Side-chain choices in a minibinder for a DUF6892 protein

The target was a DUF6892 domain-containing protein from Micrococcales, and the sequence used may represent a single domain of it.

Target sequence: MSDSPETQPAGDLPSDAIDFADLNFKLAVIQELMYEQELLTPQFVLTDFLEEHVDREVDLSKEISEPIPEVLEYFRSLPVPTEFAPAVEELFQDGGNDIYMEIAPQWSGEDSTFDIADFTDTRHFPNLSAMTLLGVDEEVLDGLRRKGIDAQLL

The binding site lay largely on loops, with contributions from helices and strands. It mixed acidic side chains with hydrophobic patches and exposed backbone. The binder was a minibinder of 91 residues.

Starting sequence: LEEELERLLRDSAERYGADRVVDFPDLRLLLRPLVLTEQRYDEEGRMVQTLRDPESGRSVRVTIRIENPAGDEPPAVRRTRVRIYDIEFLQ

Backbone model:
Amino acid sequence: MSDSPETQPAGDLPSDAIDFADLNFKLAVIQELMYEQELLTPQFVLTDFLEEHVDREVDLSKEISEPIPEVLEYFRSLPVPTEFAPAVEELFQDGGNDIYMEIAPQWSGEDSTFDIADFTDTRHFPNLSAMTLLGVDEEVLDGLRRKGIDAQLL
Amino acid sequence: LEEELERLLRDSAERYGADRVVDFPDLRLLLRPLVLTEQRYDEEGRMVQTLRDPESGRSVRVTIRIENPAGDEPPAVRRTRVRIYDIEFLQ
Repeated sequence: MSDSPETQPAGDLPSDAIDFADLNFKLAVIQELMYEQELLTPQFVLTDFLEEHVDREVDLSKEISEPIPEVLEYFRSLPVPTEFAPAVEELFQDGGNDIYMEIAPQWSGEDSTFDIADFTDTRHFPNLSAMTLLGVDEEVLDGLRRKGIDAQLL
Repeated sequence: LEEELERLLRDSAERYGADRVVDFPDLRLLLRPLVLTEQRYDEEGRMVQTLRDPESGRSVRVTIRIENPAGDEPPAVRRTRVRIYDIEFLQ
């Protein structure tokens, strides 16, 4: 009785959006699709977003070393269409990635803020063959390699 | 600020040649006391940051692109780099 929801009303998420288990995995995918490949559009621009979508004044000098909550929520809720899943061949986490600079412009790049903890989301990406990751141990890397992914620590 | 940026560029030019490429952590450290007032992209997709010195009221605008480390570099020297396309001192 649950096999016909793809035509749901406009108030529901599209059935063709990827259901991510790990937000930080999602952020790495958005980096690849939005900033590297320019497939996921429109590109997020921090100061335009803050001017148009945030009611409160954001003190960028005080809030930008930690994730800005409104920006993190934007990316958490952003639909990533399943049709883009085959385009993801590599994920590359780096402290200088665009998405991290949009979420936390003065983030150090050297703590666990964006570390991925749950890698079940790899199941969505049939062409994913390489990952460069923040903050993972060798057991995690070995598990990914058994799935055929060339995984390494940054 | 102007002197510190110029010194950073000279030190990095000695390390990386004559290019305007700096280590990202070094740039972040230099800019951390400033107040970010704008972050957007230009027509060529390069990140534009405008930052104001709260003591002097002067601003600097940098146009940059993050360059991820190349896989062929040794791990001990692999650092995120930033290519600086433009530096504009305002006021």

None of these binders was made or assayed, so all structures and binding effects are predictions. Each mutant was built from the best design so far, called the incumbent, and compared with it.

The first mutant was F24E/Y41F. In the binder's second helix, Phe24 had rested on the target's Gly95, Gly96 and Met101. In its second strand, Tyr41 had lain against target Tyr35, Gln43 and Val45 and hydrogen-bonded to Asp98 and Glu102. The mutant was predicted to bind more weakly and could not be placed reliably on the target. Either exchanging a flat, nonpolar ring for a charge or removing the tyrosine hydroxyl could have been responsible.

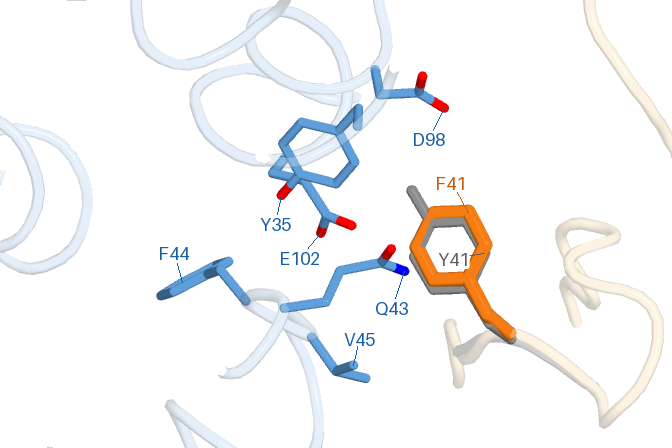
Y41F laid onto the incumbent's pose, with the old side chain gray, the new one orange, and target residues including Tyr35, Asp98 and Glu102 blue. Here and below, any dashes link polar atoms that lie close in one sampled model; only those that persist from model to model count as bonds in the text.

V35E/E38Q/Q39A altered the second strand. Binder Val35 had contacted target Ser61, and binder Glu38 had grazed target Thr47. Binder Gln39 had hydrogen-bonded through its backbone to that threonine, and also to the target's Met101 backbone and Glu102. Predicted binding was weaker, with no dependable pose. Alanine cannot make side-chain hydrogen bonds, a plausible cause, although the three mutations were not separated.

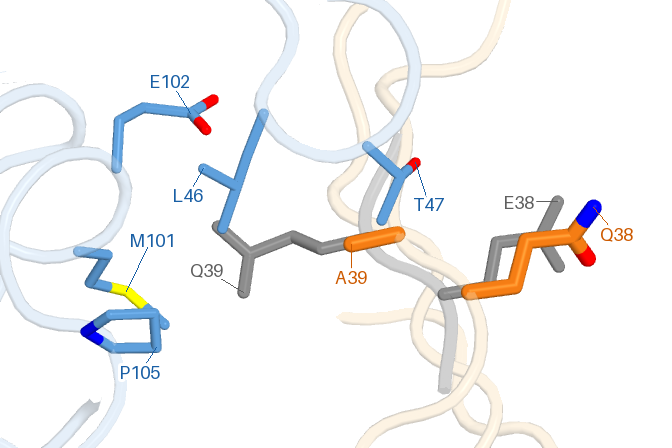
Q39A and E38Q overlaid on the incumbent's pose near target Thr47, Met101 and Glu102.

Q39G/N68P removed the same glutamine side chain and replaced the binder's loop residue Asn68, which had brushed target Glu36 and Phe92. This mutant was also predicted to bind more weakly, and its placement was uncertain. Glycine lacks the amide and makes a strand more flexible, so it may have loosened the pairing with target Thr47 as well.

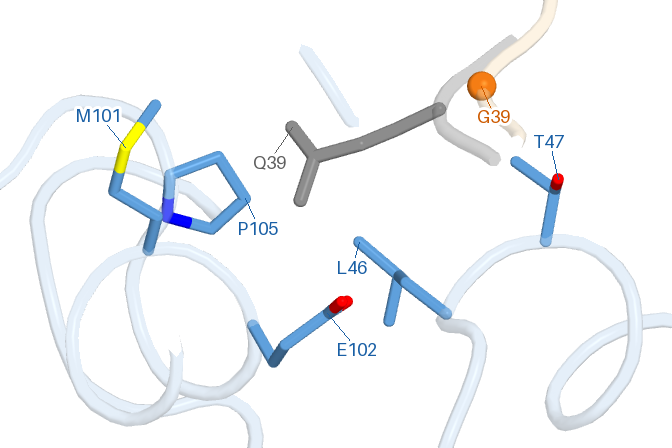
Q39G superimposed on the incumbent's pose beside target Thr47, Met101 and Glu102.

Y41E changed only the binder tyrosine that had reached target Asp98 and Glu102. Weaker binding was predicted, and no convincing complex emerged. Here the loss belonged to a single mutation. Glutamate probably gave up the ring's packing while bringing a negative charge close to two acidic residues.

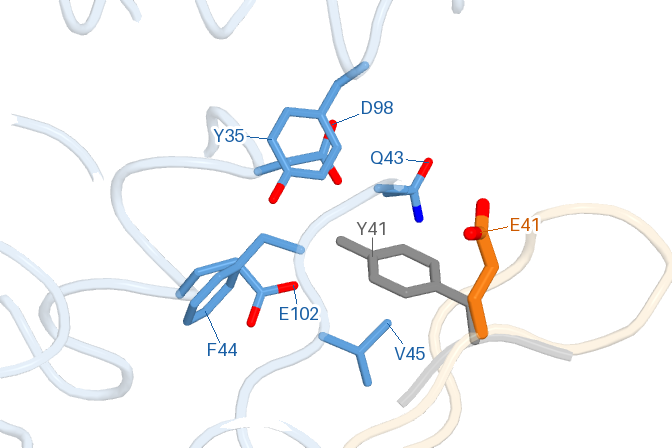
Y41E laid onto the incumbent's pose among target Tyr35, Val45, Asp98 and Glu102.

P33S/Y41E/I66V combined that glutamate with changes at binder Pro33, a loop residue with no lasting target contact, and binder Ile66, which had leaned on target Gly96 from the fourth strand. The combination was predicted to bind more weakly and had no settled pose. Evidently the added mutations did not compensate for Y41E.

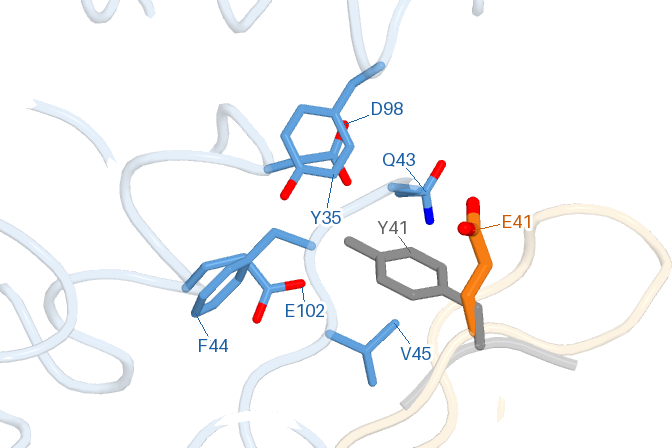
Y41E from the triple mutant, overlaid on the incumbent's pose near target Gln43, Asp98 and Glu102.

R32Y/Q39K replaced binder Arg32, which had lightly touched target Gln106 from the second helix, along with the hydrogen-bonding Gln39. The prediction was again for weaker binding, without a trustworthy pose. Lysine might seem a good partner for target Glu102, but it differs from glutamine in reach and hydrogen-bond geometry. That mismatch was one possible explanation, and the new tyrosine may also have contributed.

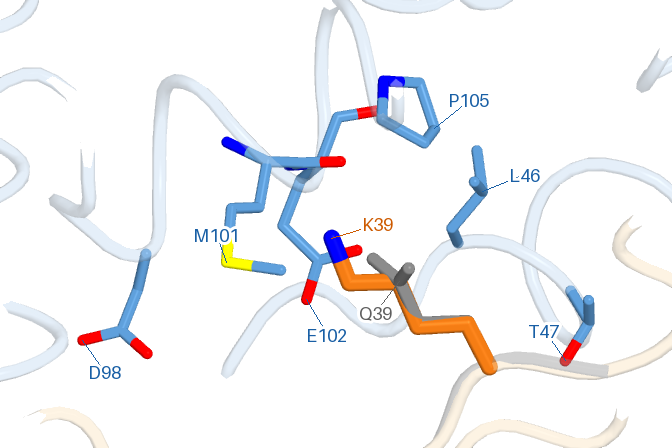
Q39K set on the incumbent's pose near target Asp98, Met101 and Glu102.

In L36A/Y41F/M47S, the tyrosine mutation accompanied changes at binder Leu36, which had nestled against target Leu60, Ile64 and Pro105, and binder Met47, which had met target Met101 from the third strand. The mutant was predicted to bind more weakly, and its position remained unresolved. Shortening two hydrophobic side chains probably reduced the buried surface, but that effect could not be separated from the loss of the tyrosine hydroxyl.

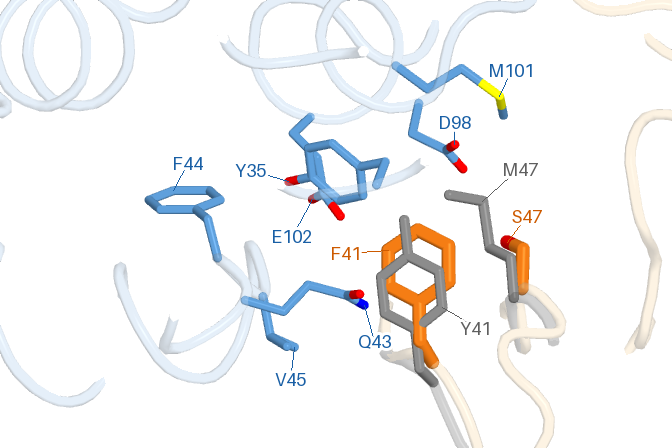
Y41F and M47S superimposed on the incumbent's pose beside target Tyr35, Asp98, Met101 and Glu102.

V35Q/V77G changed binder Val35, next to target Ser61, and binder Val77, a loop residue with no persistent target contact. This mutant was predicted to bind far more tightly and became the incumbent. The new glutamine kept the serine contact, and the glycine just reached target Leu154. Elsewhere, binder Pro25 met target Glu110, and binder Arg40 gained packing with target Thr47 and a salt bridge to Asp48, while binder Tyr41 lost its hydrogen bond to target Asp98. Glycine may have let the loop settle closer to the target, although neither mutation was tried alone.

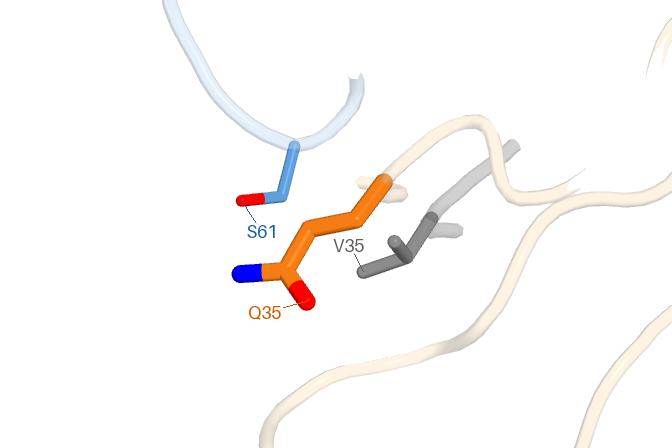
V35Q beside target Ser61.

R40Q/I64F/I66V replaced binder Arg40, by then salt-bridged to target Asp48 and Glu51, and two isoleucines in the fourth strand. Binder Ile64 had touched target Met101, and binder Ile66 had covered target Asp94, Gly96 and Asn97. Tighter binding was predicted, and all three mutations were carried forward. The glutamine made only glancing contacts, the phenylalanine had no steady partner, and the valine retained target Asp94 and Gly96. Binder Phe24 gained target Ser108 and binder Arg28 hydrogen-bonded to target Gln106, while binder Leu36 left target Leu60. Because the mutated positions themselves lost contacts, the benefit may have come from better seating of the second helix.

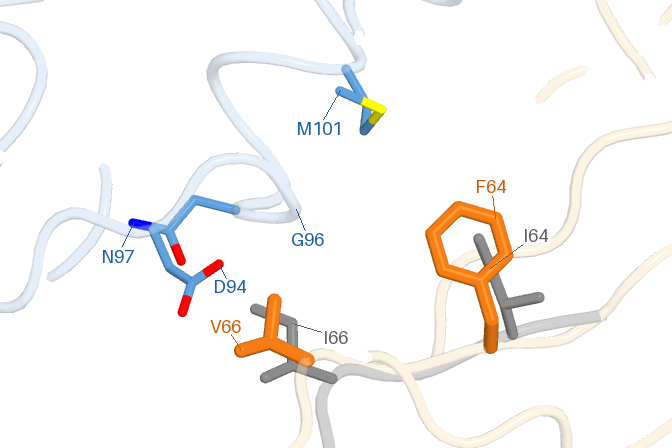
I66V and I64F with target Asp94, Gly96, Asn97 and Met101.

Y41K/V66Q/T80H changed the binder's Tyr41, still bonded to target Glu102, and two binder residues beside target Asp94. Of these, Val66 had rested against the aspartate, and the loop residue Thr80 had hydrogen-bonded to it and to the backbone of target Gly95. The mutant was predicted to bind far more weakly, with no reliable pose. Loss of the aromatic ring was a likely contributor, perhaps compounded by disruption around the aspartate.

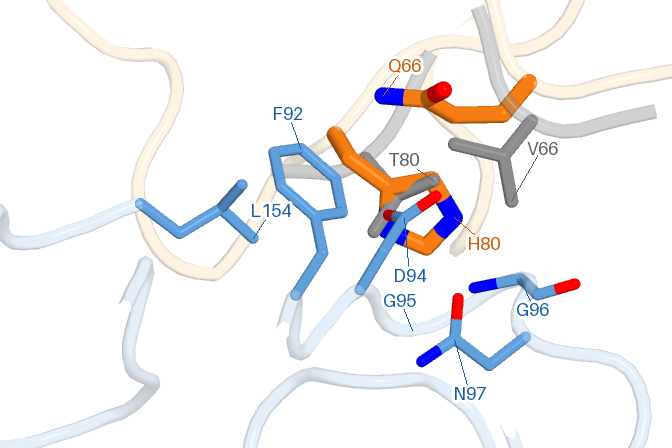
T80H and V66Q near target Phe92, Asp94, Gly95 and Gly96.

L51F enlarged a residue of the binder's third strand that had only skimmed target Gln106. Predicted binding weakened. The phenylalanine found no stable target contact, binder Arg28 and Leu31 lost hydrogen bonds to target Gln106, and binder Phe24 lost target Ser108. Contacts gained with target Leu60 and Phe92 did not make up the difference. The bulkier ring may have nudged the second helix out of position.

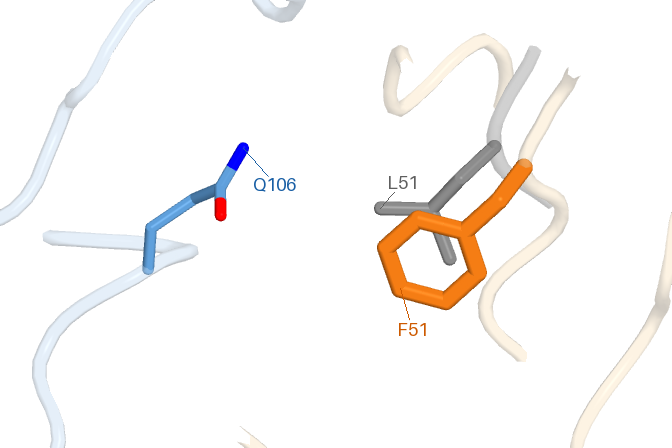
L51F beside target Gln106.

Q40R/L51F paired that mutation with a return to arginine at binder position 40, where glutamine had grazed target Val45, Thr47 and Asp48. The pair was predicted to bind far more weakly. Arginine did not recover its salt bridges, and the helix again lost contacts with target Gln106 and Ser108. Binder Val66 also left target Asp94, although packing on target Leu60 and Met101 was gained. The larger loss than with L51F alone suggested that glutamine suited position 40 better in this setting.

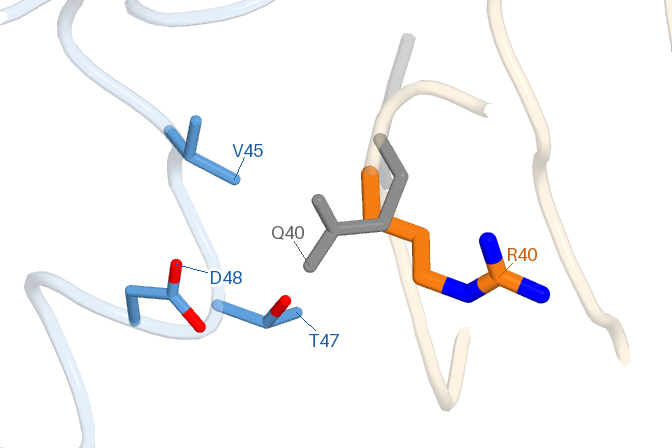
Q40R with target Val45, Thr47 and Asp48.

N68P, on its own, replaced the binder asparagine that had come to lie against target Phe92. The mutant was predicted to bind more tightly and became the incumbent. Proline touched the same ring, so no new partner explained the gain. It may have stiffened the loop or offered a better nonpolar surface. The result also pointed to Q39G as the liability in Q39G/N68P, though the background had since changed.

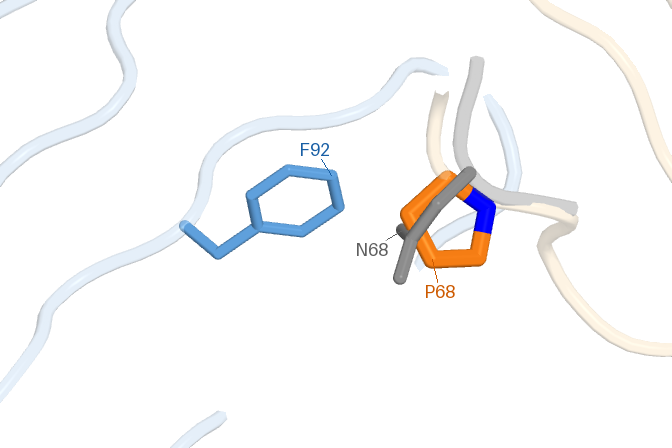
N68P against target Phe92.

R32Q/Q35E replaced binder Arg32, at the edge of target Gln106, and binder Gln35, against target Ser61. Predicted binding was essentially unchanged, and the incumbent was retained. The new glutamine hydrogen-bonded to target Ser65, and the glutamate touched target Leu60 as well as Ser61. These added contacts brought no clear benefit, suggesting that both positions had some tolerance for polar replacements.

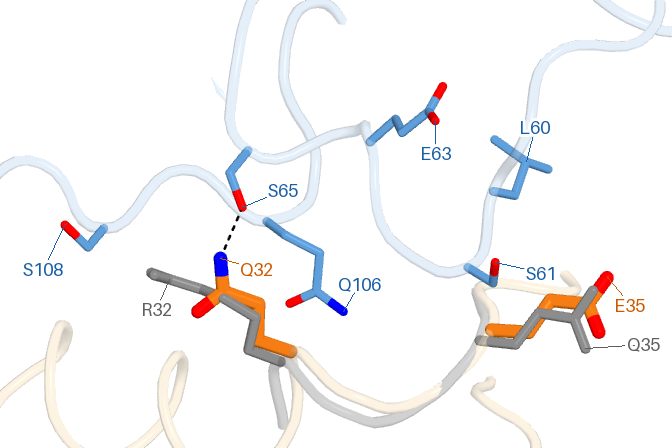
Q35E and R32Q near target Leu60, Ser61, Ser65 and Gln106.

L27Y/L29R/Q39L changed two leucines in the binder's second helix, neither in steady contact with the target, and binder Gln39, still bonded to target Thr47, Met101 and Glu102. Far weaker binding was predicted, and no credible pose was found. Leucine could not supply the amide's hydrogen bonds, although the helix mutations might also have disturbed the binder's own fold.

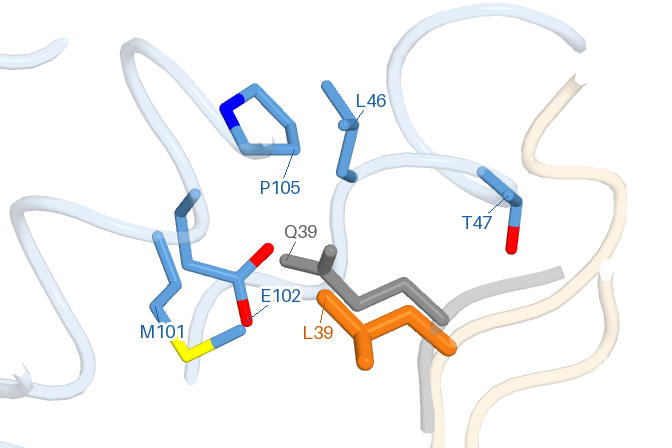
Q39L among target Thr47, Met101, Glu102 and Pro105.

The best design overall was therefore V35Q/R40Q/I64F/I66V/N68P/V77G. It was predicted to bind far more tightly than the start, with a confidently modelled interface.

Final sequence: LEEELERLLRDSAERYGADRVVDFPDLRLLLRPLQLTEQQYDEEGRMVQTLRDPESGRSVRVTFRVEPPAGDEPPAGRRTRVRIYDIEFLQ

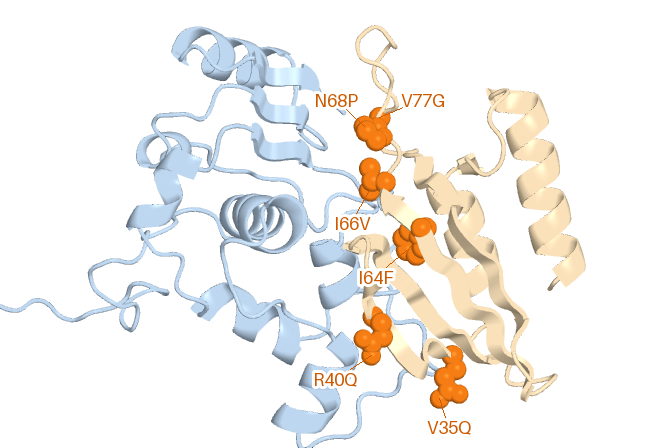
The whole final complex, with the target pale blue, the binder pale orange, and side chains that differ from the start shown as orange spheres.

For this target, the predictions favored a second strand carrying Gln39 and Tyr41, with an amide to bond to the target's Met101 backbone and Glu102, and a phenol to cover target Tyr35, Gln43 and Val45 while also reaching Glu102. Every mutant that altered either was predicted to bind more weakly, although only Y41E was examined alone. Nonpolar binder residues Phe24, Leu36, Met47 and Val66 supplied the surrounding packing, joined in the final model by Phe64 against target Met101. Binder Arg28 and Thr80 provided hydrogen bonds to target Gln106 and Asp94, respectively.

The predictions also favored proline at binder position 68, glutamine over arginine at 40, and Gln35 together with Gly77. In the final model, binder Ala76 and Gly77 paired with the backbone of target Leu154, while binder Arg78 and Arg79 formed salt bridges to target Asp115 and Glu110. The binder changes to avoid were a charge at 41, loss of the amide at 39, phenylalanine at 51 and, less certainly, small or polar replacements at 24, 36 and 47.